# Interface substitutions in a minibinder against D,D-heptose 1,7-bisphosphate phosphatase

The surface covered by the binder consisted mostly of loops, together with a short stretch of strand and a few helical residues. It was rich in arginine and lysine, interspersed with nonpolar side chains and exposed backbone. The target was D,D-heptose 1,7-bisphosphate phosphatase from unclassified Elusimicrobiota, and the binder was a helical protein of 89 residues. All structures and outcomes described here were computed by a structure prediction model rather than measured, and real binding may differ.

Target sequence: MKKRARAVFIDRDGVLIRDADHLDSVAGLKVYKRSAQALKLLRGAGFKIIVVTNQSGVARGYFTLTTVRAIHAELRRRLARQGARLDAIYVSPHGPDSGHPWRKPGTGMLLAAGREFGLDLKRSYLIGDKTSDIECARRAGCASILVLTGKGGRDRAYAAKPSAVRRDILAAANWIAGAEKSNLKS

Starting binder sequence: MTQREILKKIKKLIESNDDIKDPEVRKVLAEILGIIEDALSSSSSDDEDEDDEVIDEAMILFSKMSDNPSFKELEEKFDELMEGFELED

Computed backbone of the complex, before any changes:
Amino acid sequence: MKKRARAVFIDRDGVLIRDADHLDSVAGLKVYKRSAQALKLLRGAGFKIIVVTNQSGVARGYFTLTTVRAIHAELRRRLARQGARLDAIYVSPHGPDSGHPWRKPGTGMLLAAGREFGLDLKRSYLIGDKTSDIECARRAGCASILVLTGKGGRDRAYAAKPSAVRRDILAAANWIAGAEKSNLKS
Amino acid sequence: MTQREILKKIKKLIESNDDIKDPEVRKVLAEILGIIEDALSSSSSDDEDEDDEVIDEAMILFSKMSDNPSFKELEEKFDELMEGFELED
């Protein structure tokens, strides 16, 4: 039987890039030093690399989706210069009170990626810096890693327990690679 | 900056803030110093992976104190220090 693909879902702010609290320009974009290495490690382990990000600044009128797309184009360019590539970026532009299923902890972005890439979510992982990321993973049936960059879980909005707590995106990627080796039975 | 230099800077930060009286915070800070000092007592500077693991453990131990008001000022200094390492070009 052919196995379905697996993904690592990655939060943008506080995980892949510095959390600038409603980043509104390319000029403010700061990619963490260890992000590209983490992404290359995860791709080498056979994962699709998918960013899932809440950008309520769009609904709040702080910036537009055009601005968000410009930021993401530059992010991809900087990662590519280091040999790292993202398979997709999903954005929830919805406000915190919208109830929209795409806004994390809602699972809509993960489910959409699951359909697009044929993913087995139970064999997939989510790396986030907020408890809303960990709760999103729980609802979707993914394992999760809380990183201590960004909010470091200090949003304290949800009680869901991550599978691991790690320093940053690279430490999280190393944990995922180690967990995969432990699951090999032959 | 090497992982060993990062360990040294974390150690200095903790030592510069030894006026915290809360016994739970003091116990965790002593544990962090212990693992850092053990790592630094090794003469090998080639083991970046081992030093990286010690930094990882130190951050996890720091995170256990996030709800303690006696730790808040040190937490802010630690967050600034670590973000500086994460963003160096």

The starting design engaged the target mainly through helices 3 and 4. Helix 3 lay against target L148 and V165 to R167, while helix 4 ran from target R154 toward R18, Y32 and K33. Each variant was made from the best design so far, termed the template, and replaced it only if predicted to bind better.

## Helix 4 and the target loops

In variant 1, D79H raised predicted binding. The aspartate in helix 4 had formed a salt bridge with target R154. The histidine packed against both R154 and G150 and hydrogen-bonded to each, reaching G150 through its backbone. Nearby, binder E83 left target R18 for Y32 and the G150 backbone, and binder E75 lost its salt bridge with R154. A close fit to the loop thus appeared to be worth more than these charge pairs. D79H was carried forward.

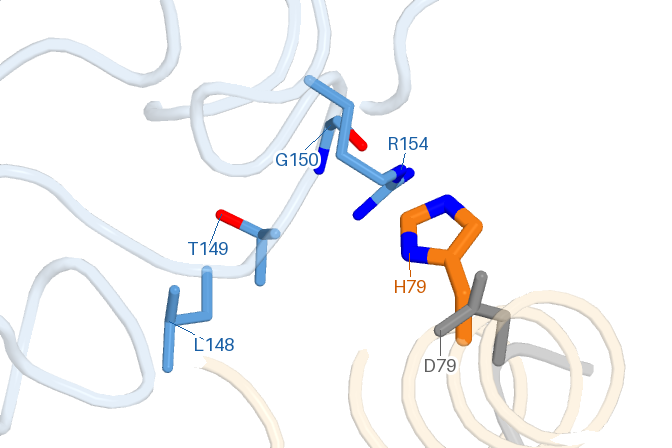
D79H beside target L148, T149, G150 and R154, with the old side chain in gray, the new one in orange and target residues in blue. Each close-up shows one of several predicted models, with close polar atoms joined by dashes; the description keeps to bonds found in a majority of the models.

In variant 2, L87E pushed predicted binding sharply downward. Near the end of helix 4, the leucine had rested against target R18, K30 and Y32. The glutamate formed a salt bridge with R18 but gave up the other two. Despite its positive charge, this patch probably favored a nonpolar partner for the tyrosine ring and the aliphatic stems of the basic residues.

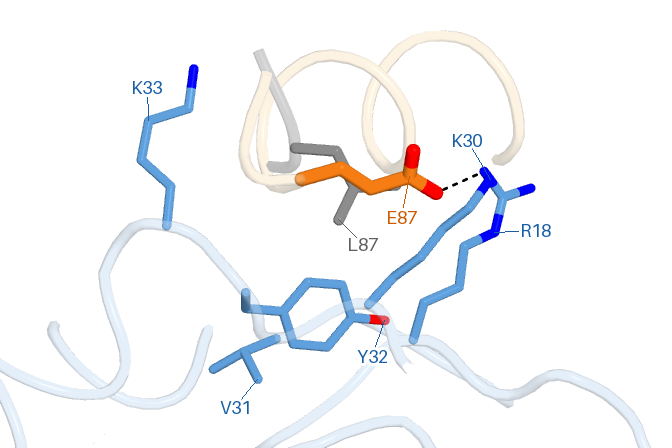
L87E with target R18, K30, Y32 and K33.

When E86D was introduced in variant 3, the model predicted looser binding. The shorter helix 4 side chain still touched target Y32, and the backbone hydrogen bond with K33 survived, but the R167 salt bridge and the packing against T149 and D168 were lost. The acid remained close to target D168, presumably retaining the repulsion with less to offset it. Binder D56 picked up a salt bridge with R167, while binder I60 lost contact with V165.

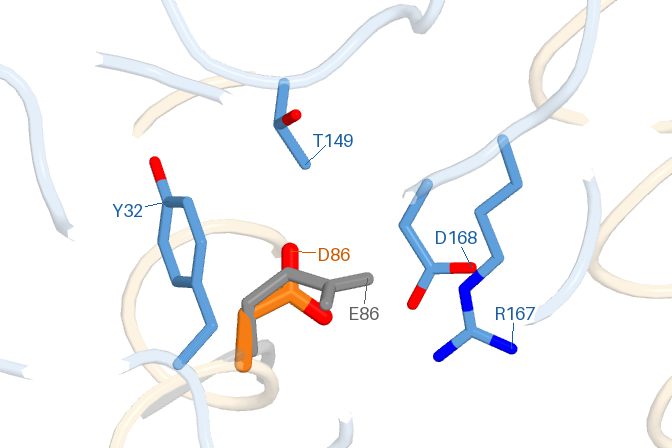
E86D with target Y32, T149, R167 and D168.

## Helices 3 and 4 across the basic surface

Variant 4 placed I60V+H79D on the binder, and predicted binding fell relative to the template. The valine in helix 3 contacted target V165, as isoleucine had. Aspartate at 79 restored the salt bridges of the starting design to target R154 and R18, at the expense of the G150 contacts and the interaction of binder E83 with Y32. This mirrored variant 1, making the reversion the likelier cause.

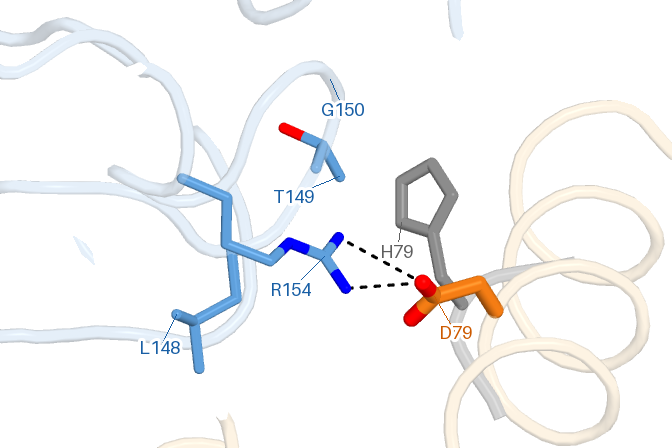
H79D with target L148, T149, G150 and R154.

After D56M+E83I, variant 5 showed a large loss in predicted affinity. In the template, D56 in helix 3 had paired with target R166, and E83 in helix 4 had hydrogen-bonded to target Y32 and the G150 backbone. Neither nonpolar replacement could supply those bonds. However, the binder could not be placed reliably, so the new contacts and the share of each substitution remained unknown.

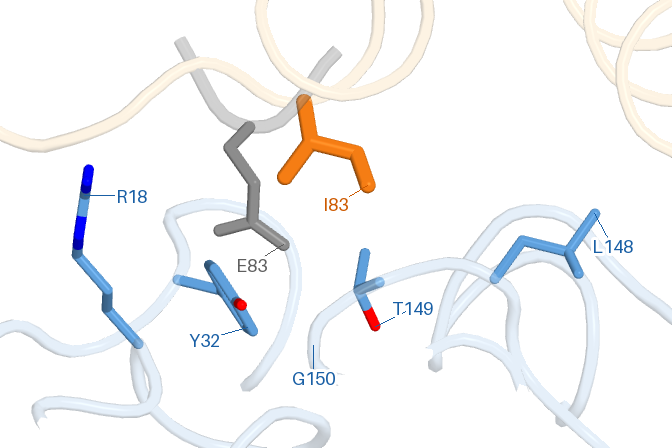
E83I, laid onto the template's pose, with target R18, Y32 and G150.

In variant 6, D56E+I60V+E86K greatly lowered predicted binding, and no dependable arrangement of the complex emerged. The two helix 3 substitutions, facing target R166 and V165, were conservative. E86K reversed a charge that had paired with target R167, so repulsion from this basic region was a plausible explanation, although it was not tested alone.

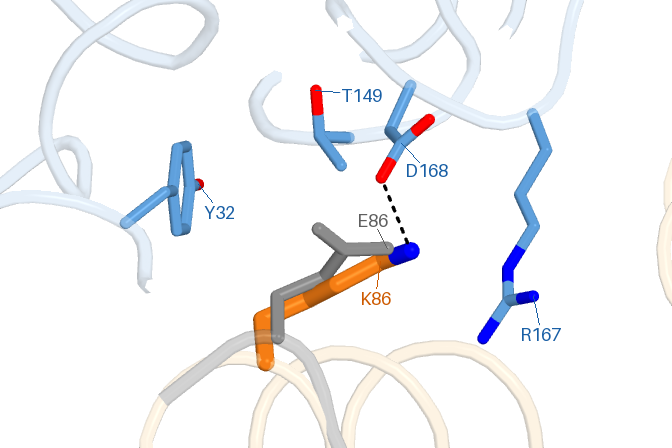
E86K with target Y32, T149, R167 and D168.

In variant 7, I60V+E88F drove modelled binding steeply downward. The valine again maintained contact with target V165. E88, in the binder's terminal loop, had only grazed target K33, and phenylalanine found no stable partner. These small contact changes did not explain the size of the loss.

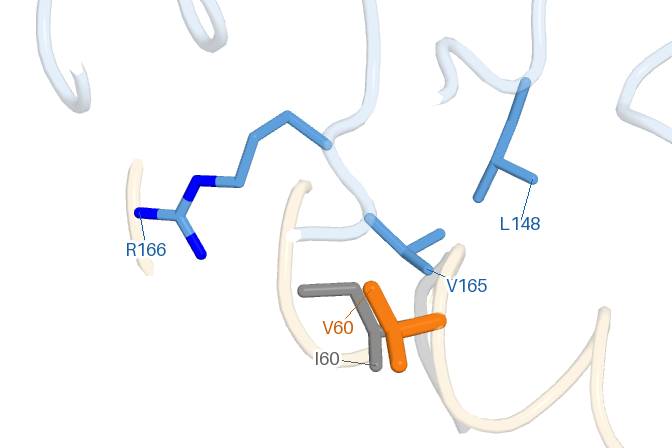
I60V with target L148, V165 and R166.

Introducing D52Y+S66F+H79Y in variant 8 gave much looser predicted binding. In the template, D52 in helix 3 had formed salt bridges with target R34 and R167, the backbone of loop residue S66 had hydrogen-bonded to target R156, and H79 had fitted against target G150. Three large aromatic groups may have disrupted these polar sites, but the modelled complex was too uncertain to show how.

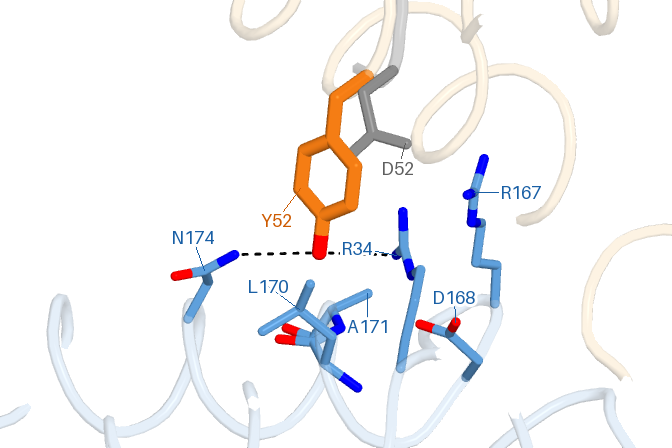
D52Y with target R34, R167, D168 and A171.

With D52S+I55G on the binder, variant 9 was down in predicted binding against the template. Serine lost the salt bridges with target R34 and R167 and only brushed the latter, while glycine removed the side chain that had lain against R167. Both losses could have contributed, as could the tendency of glycine to destabilize helix 3.

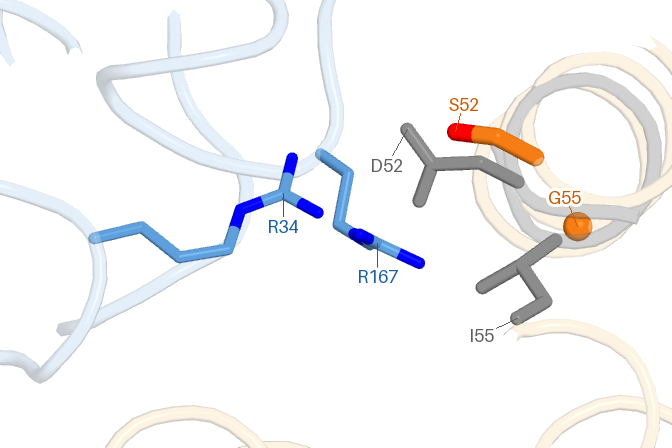
D52S+I55G with target R34 and R167.

After D56N+E86L, variant 10 showed a large gain in predicted affinity. Asparagine gave up the salt bridge with target R166 but packed against R166 and R167 and hydrogen-bonded to the R167 backbone. Binder E53 took over the pairing with R166, and binder Q3 gained a hydrogen bond to R167.

At 86, leucine kept the contacts with target Y32 and the K33 backbone, and exchanged those with T149, R167 and D168 for packing against R34. Replacing an acid near target D168 with a neutral side chain probably relieved repulsion, although neither substitution was isolated. Both were carried forward.

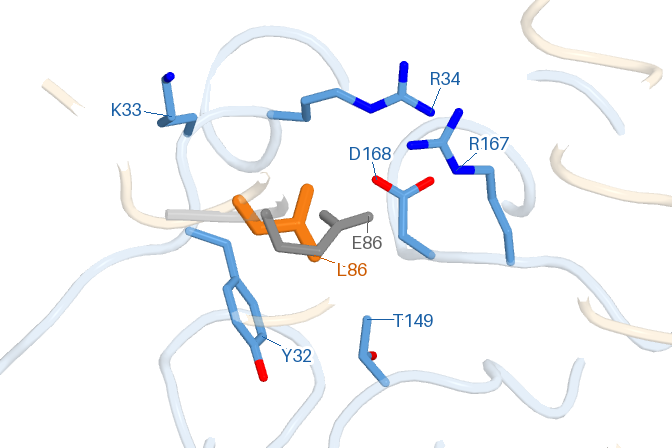
E86L with target Y32, K33, R34, R167 and D168.

## The supporting helices and the flanks of the interface

In variant 11, I6L+I32V+I60V raised predicted binding. Binder position 6 in helix 1 stayed in marginal contact with target R167, binder position 32 in helix 2 had no persistent target contact, and position 60 still met target V165. Farther away, binder F85 gained packing against target K33, and E88 formed a salt bridge with it. Subtle repacking of the helices may have been responsible, but contacts at the substituted positions did not explain the gain. All three substitutions entered the template.

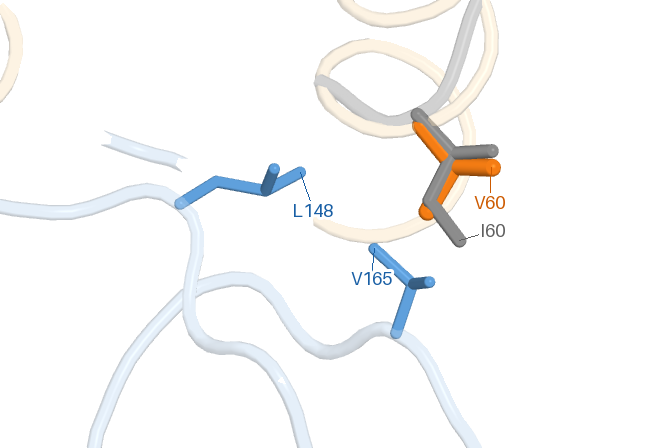
I60V with target L148 and V165.

In variant 12, I55Y+E75Y moved predicted binding in neither direction to any clear degree. Tyrosine at 55 lay against target R167, as isoleucine had, and tyrosine at 75 in helix 4 made fuller contact with target R154. Binder E76 gained a salt bridge with R154, and binder H79 and M82 engaged L148, but packing was lost between M59 and target L148 and between H79 and target G150. These changes apparently cancelled, and the template was retained.

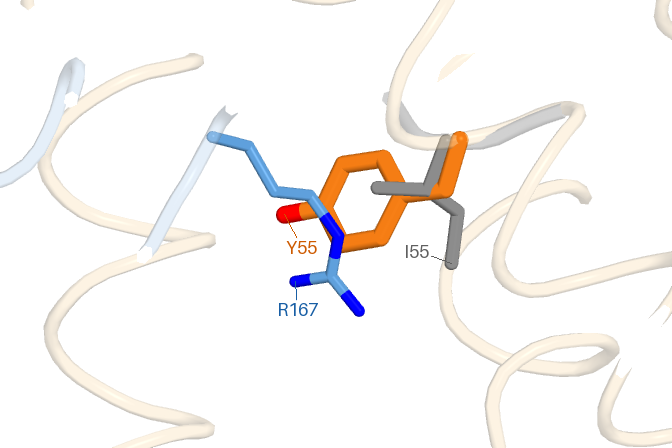
I55Y with target R167.

## The end of helix 4 and the surrounding arginines

When L87W was introduced in variant 13, much looser binding was predicted. Tryptophan reached target R18 and K30 but not Y32, and neighboring binder E88 lost its salt bridge with K33. Both replacements tried at 87 had therefore lost Y32, suggesting that the size and shape of leucine mattered as well as its nonpolar character.

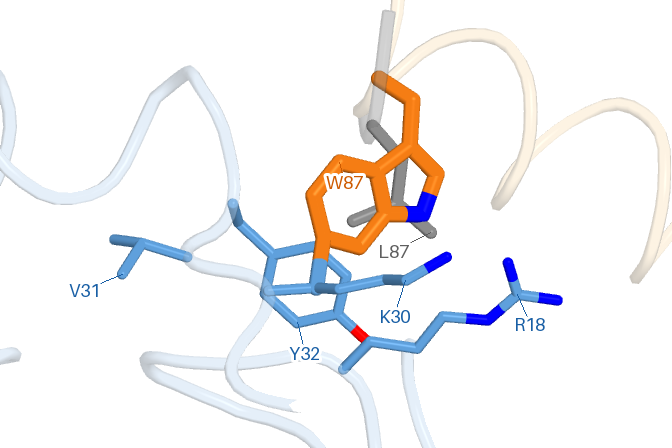
L87W with target R18, K30, V31 and Y32.

Variant 14 placed I55E+H79Y+F85Q on the binder, and predicted binding fell far below that of the template. E55 gained a salt bridge with target R167, but binder D52 lost its own. Y79 lay against target L148 and R154 without the histidine's hold on G150. Q85, in helix 4, kept its backbone hydrogen bond to target K33 but no longer packed there. The L87 contact with target K30 and the E88 salt bridge with K33 also disappeared, leaving several possible causes.

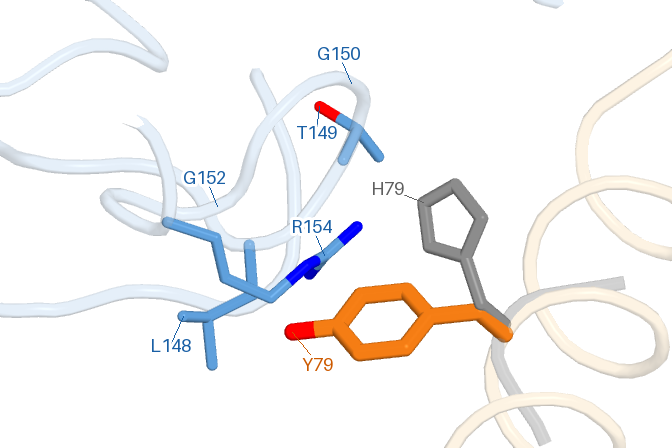
H79Y with target L148, G150 and R154.

After Q3W+M82T+F85Q, variant 15 showed a large loss in expected affinity. Tryptophan in helix 1 traded a hydrogen bond to target R167 for packing against R34 and R167, while position 82 remained peripheral. Q85 hydrogen-bonded to R167 but lost the packing against K33, and binder N56 no longer lay against R166. As in variant 14, binder L87 lost K30 and E88 lost its salt bridge. This recurrence suggested, without proving, that F85 helped to seat the end of helix 4.

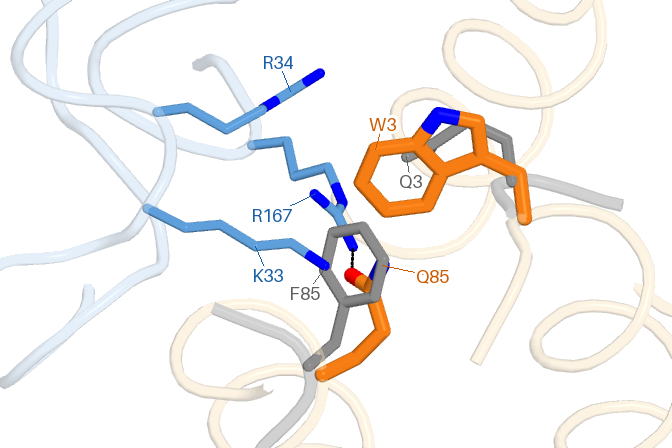
Q3W+F85Q with target K33, R34 and R167.

In variant 16, E75F+H79D+L86E lowered predicted binding. Phenylalanine improved contact with target R154, while the other two substitutions restored starting residues. D79 again paired with R154 instead of engaging G150, and binder E83 returned to target R18. E86 brought an acid back beside target D168, this time without the R167 salt bridge. The loss was consistent with the earlier results at 79 and 86, but could not be apportioned.

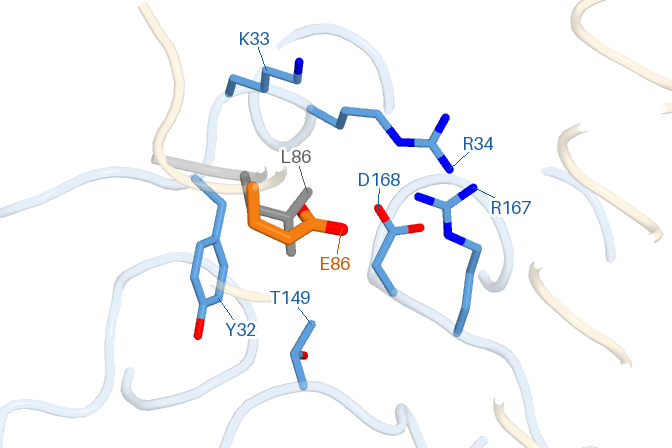
L86E with target Y32, R34, T149, R167 and D168.

In variant 17, I55W+D67Y pushed predicted binding strongly downward. Tryptophan still contacted target R167, whereas tyrosine in the loop after helix 3 lost the salt bridge with target R156 and scarcely reached it. Binder M59 also lost L148, although M82 and L86 gained contacts with target T149 and D168, respectively. Because an aromatic residue at 55 had been tolerated in variant 12, the lost salt bridge was a reasonable suspect, but the greater bulk of tryptophan could not be excluded.

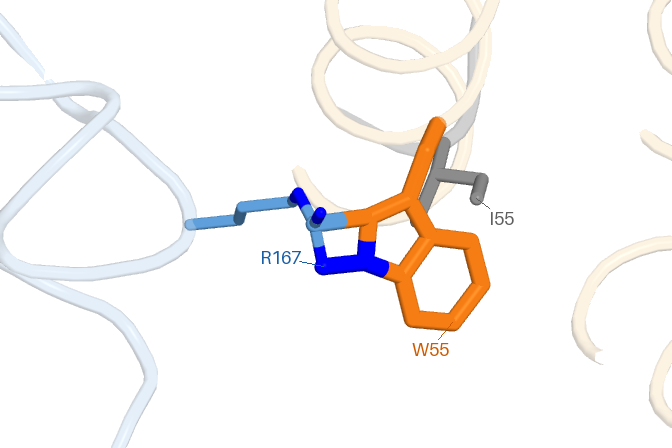
I55W with target R167.

## The complete interface

The best design overall was variant 11, which carried I6L+I32V+D56N+I60V+H79 in place of D79, together with E86L. It was predicted to bind far better than the starting design, and its interface was modelled with confidence.

Final binder sequence: MTQRELLKKIKKLIESNDDIKDPEVRKVLAEVLGIIEDALSSSSSDDEDEDDEVINEAMVLFSKMSDNPSFKELEEKFHELMEGFLLED

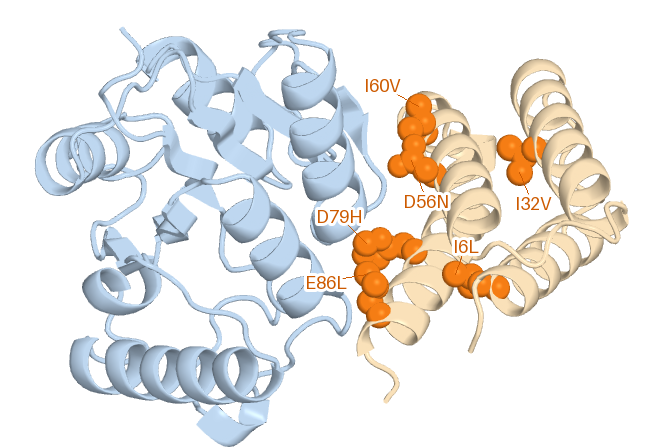
The final complex, with the target in pale blue, the binder in pale orange and side chains that differ from the start as orange spheres.

Although the target surface was basic, the predictions favored acids only at particular sites. The preferred design paired binder D52 with target R34 and R167, E53 with R166, D67 with R156, and E88 with K33. Along helix 3, binder I55, M59, V60 and S63 covered target R167, L148 and V165, while neutral N56 bonded to the R167 backbone.

On helix 4, the predictions favored histidine at 79 and glutamate at 83 for hydrogen bonds to the target G150 backbone, with E83 also engaging Y32. Beyond them, they favored nonpolar packing, with phenylalanine at 85 against target K33 and leucines at 86 and 87 against Y32. Single substitutions argued most clearly against aspartate at 79 or 86 and against glutamate or tryptophan at 87. Combined substitutions argued more tentatively against lysine at 86, tyrosine at 79, glutamine at 85, and removal of the acids at 52, 67, 83 and 88.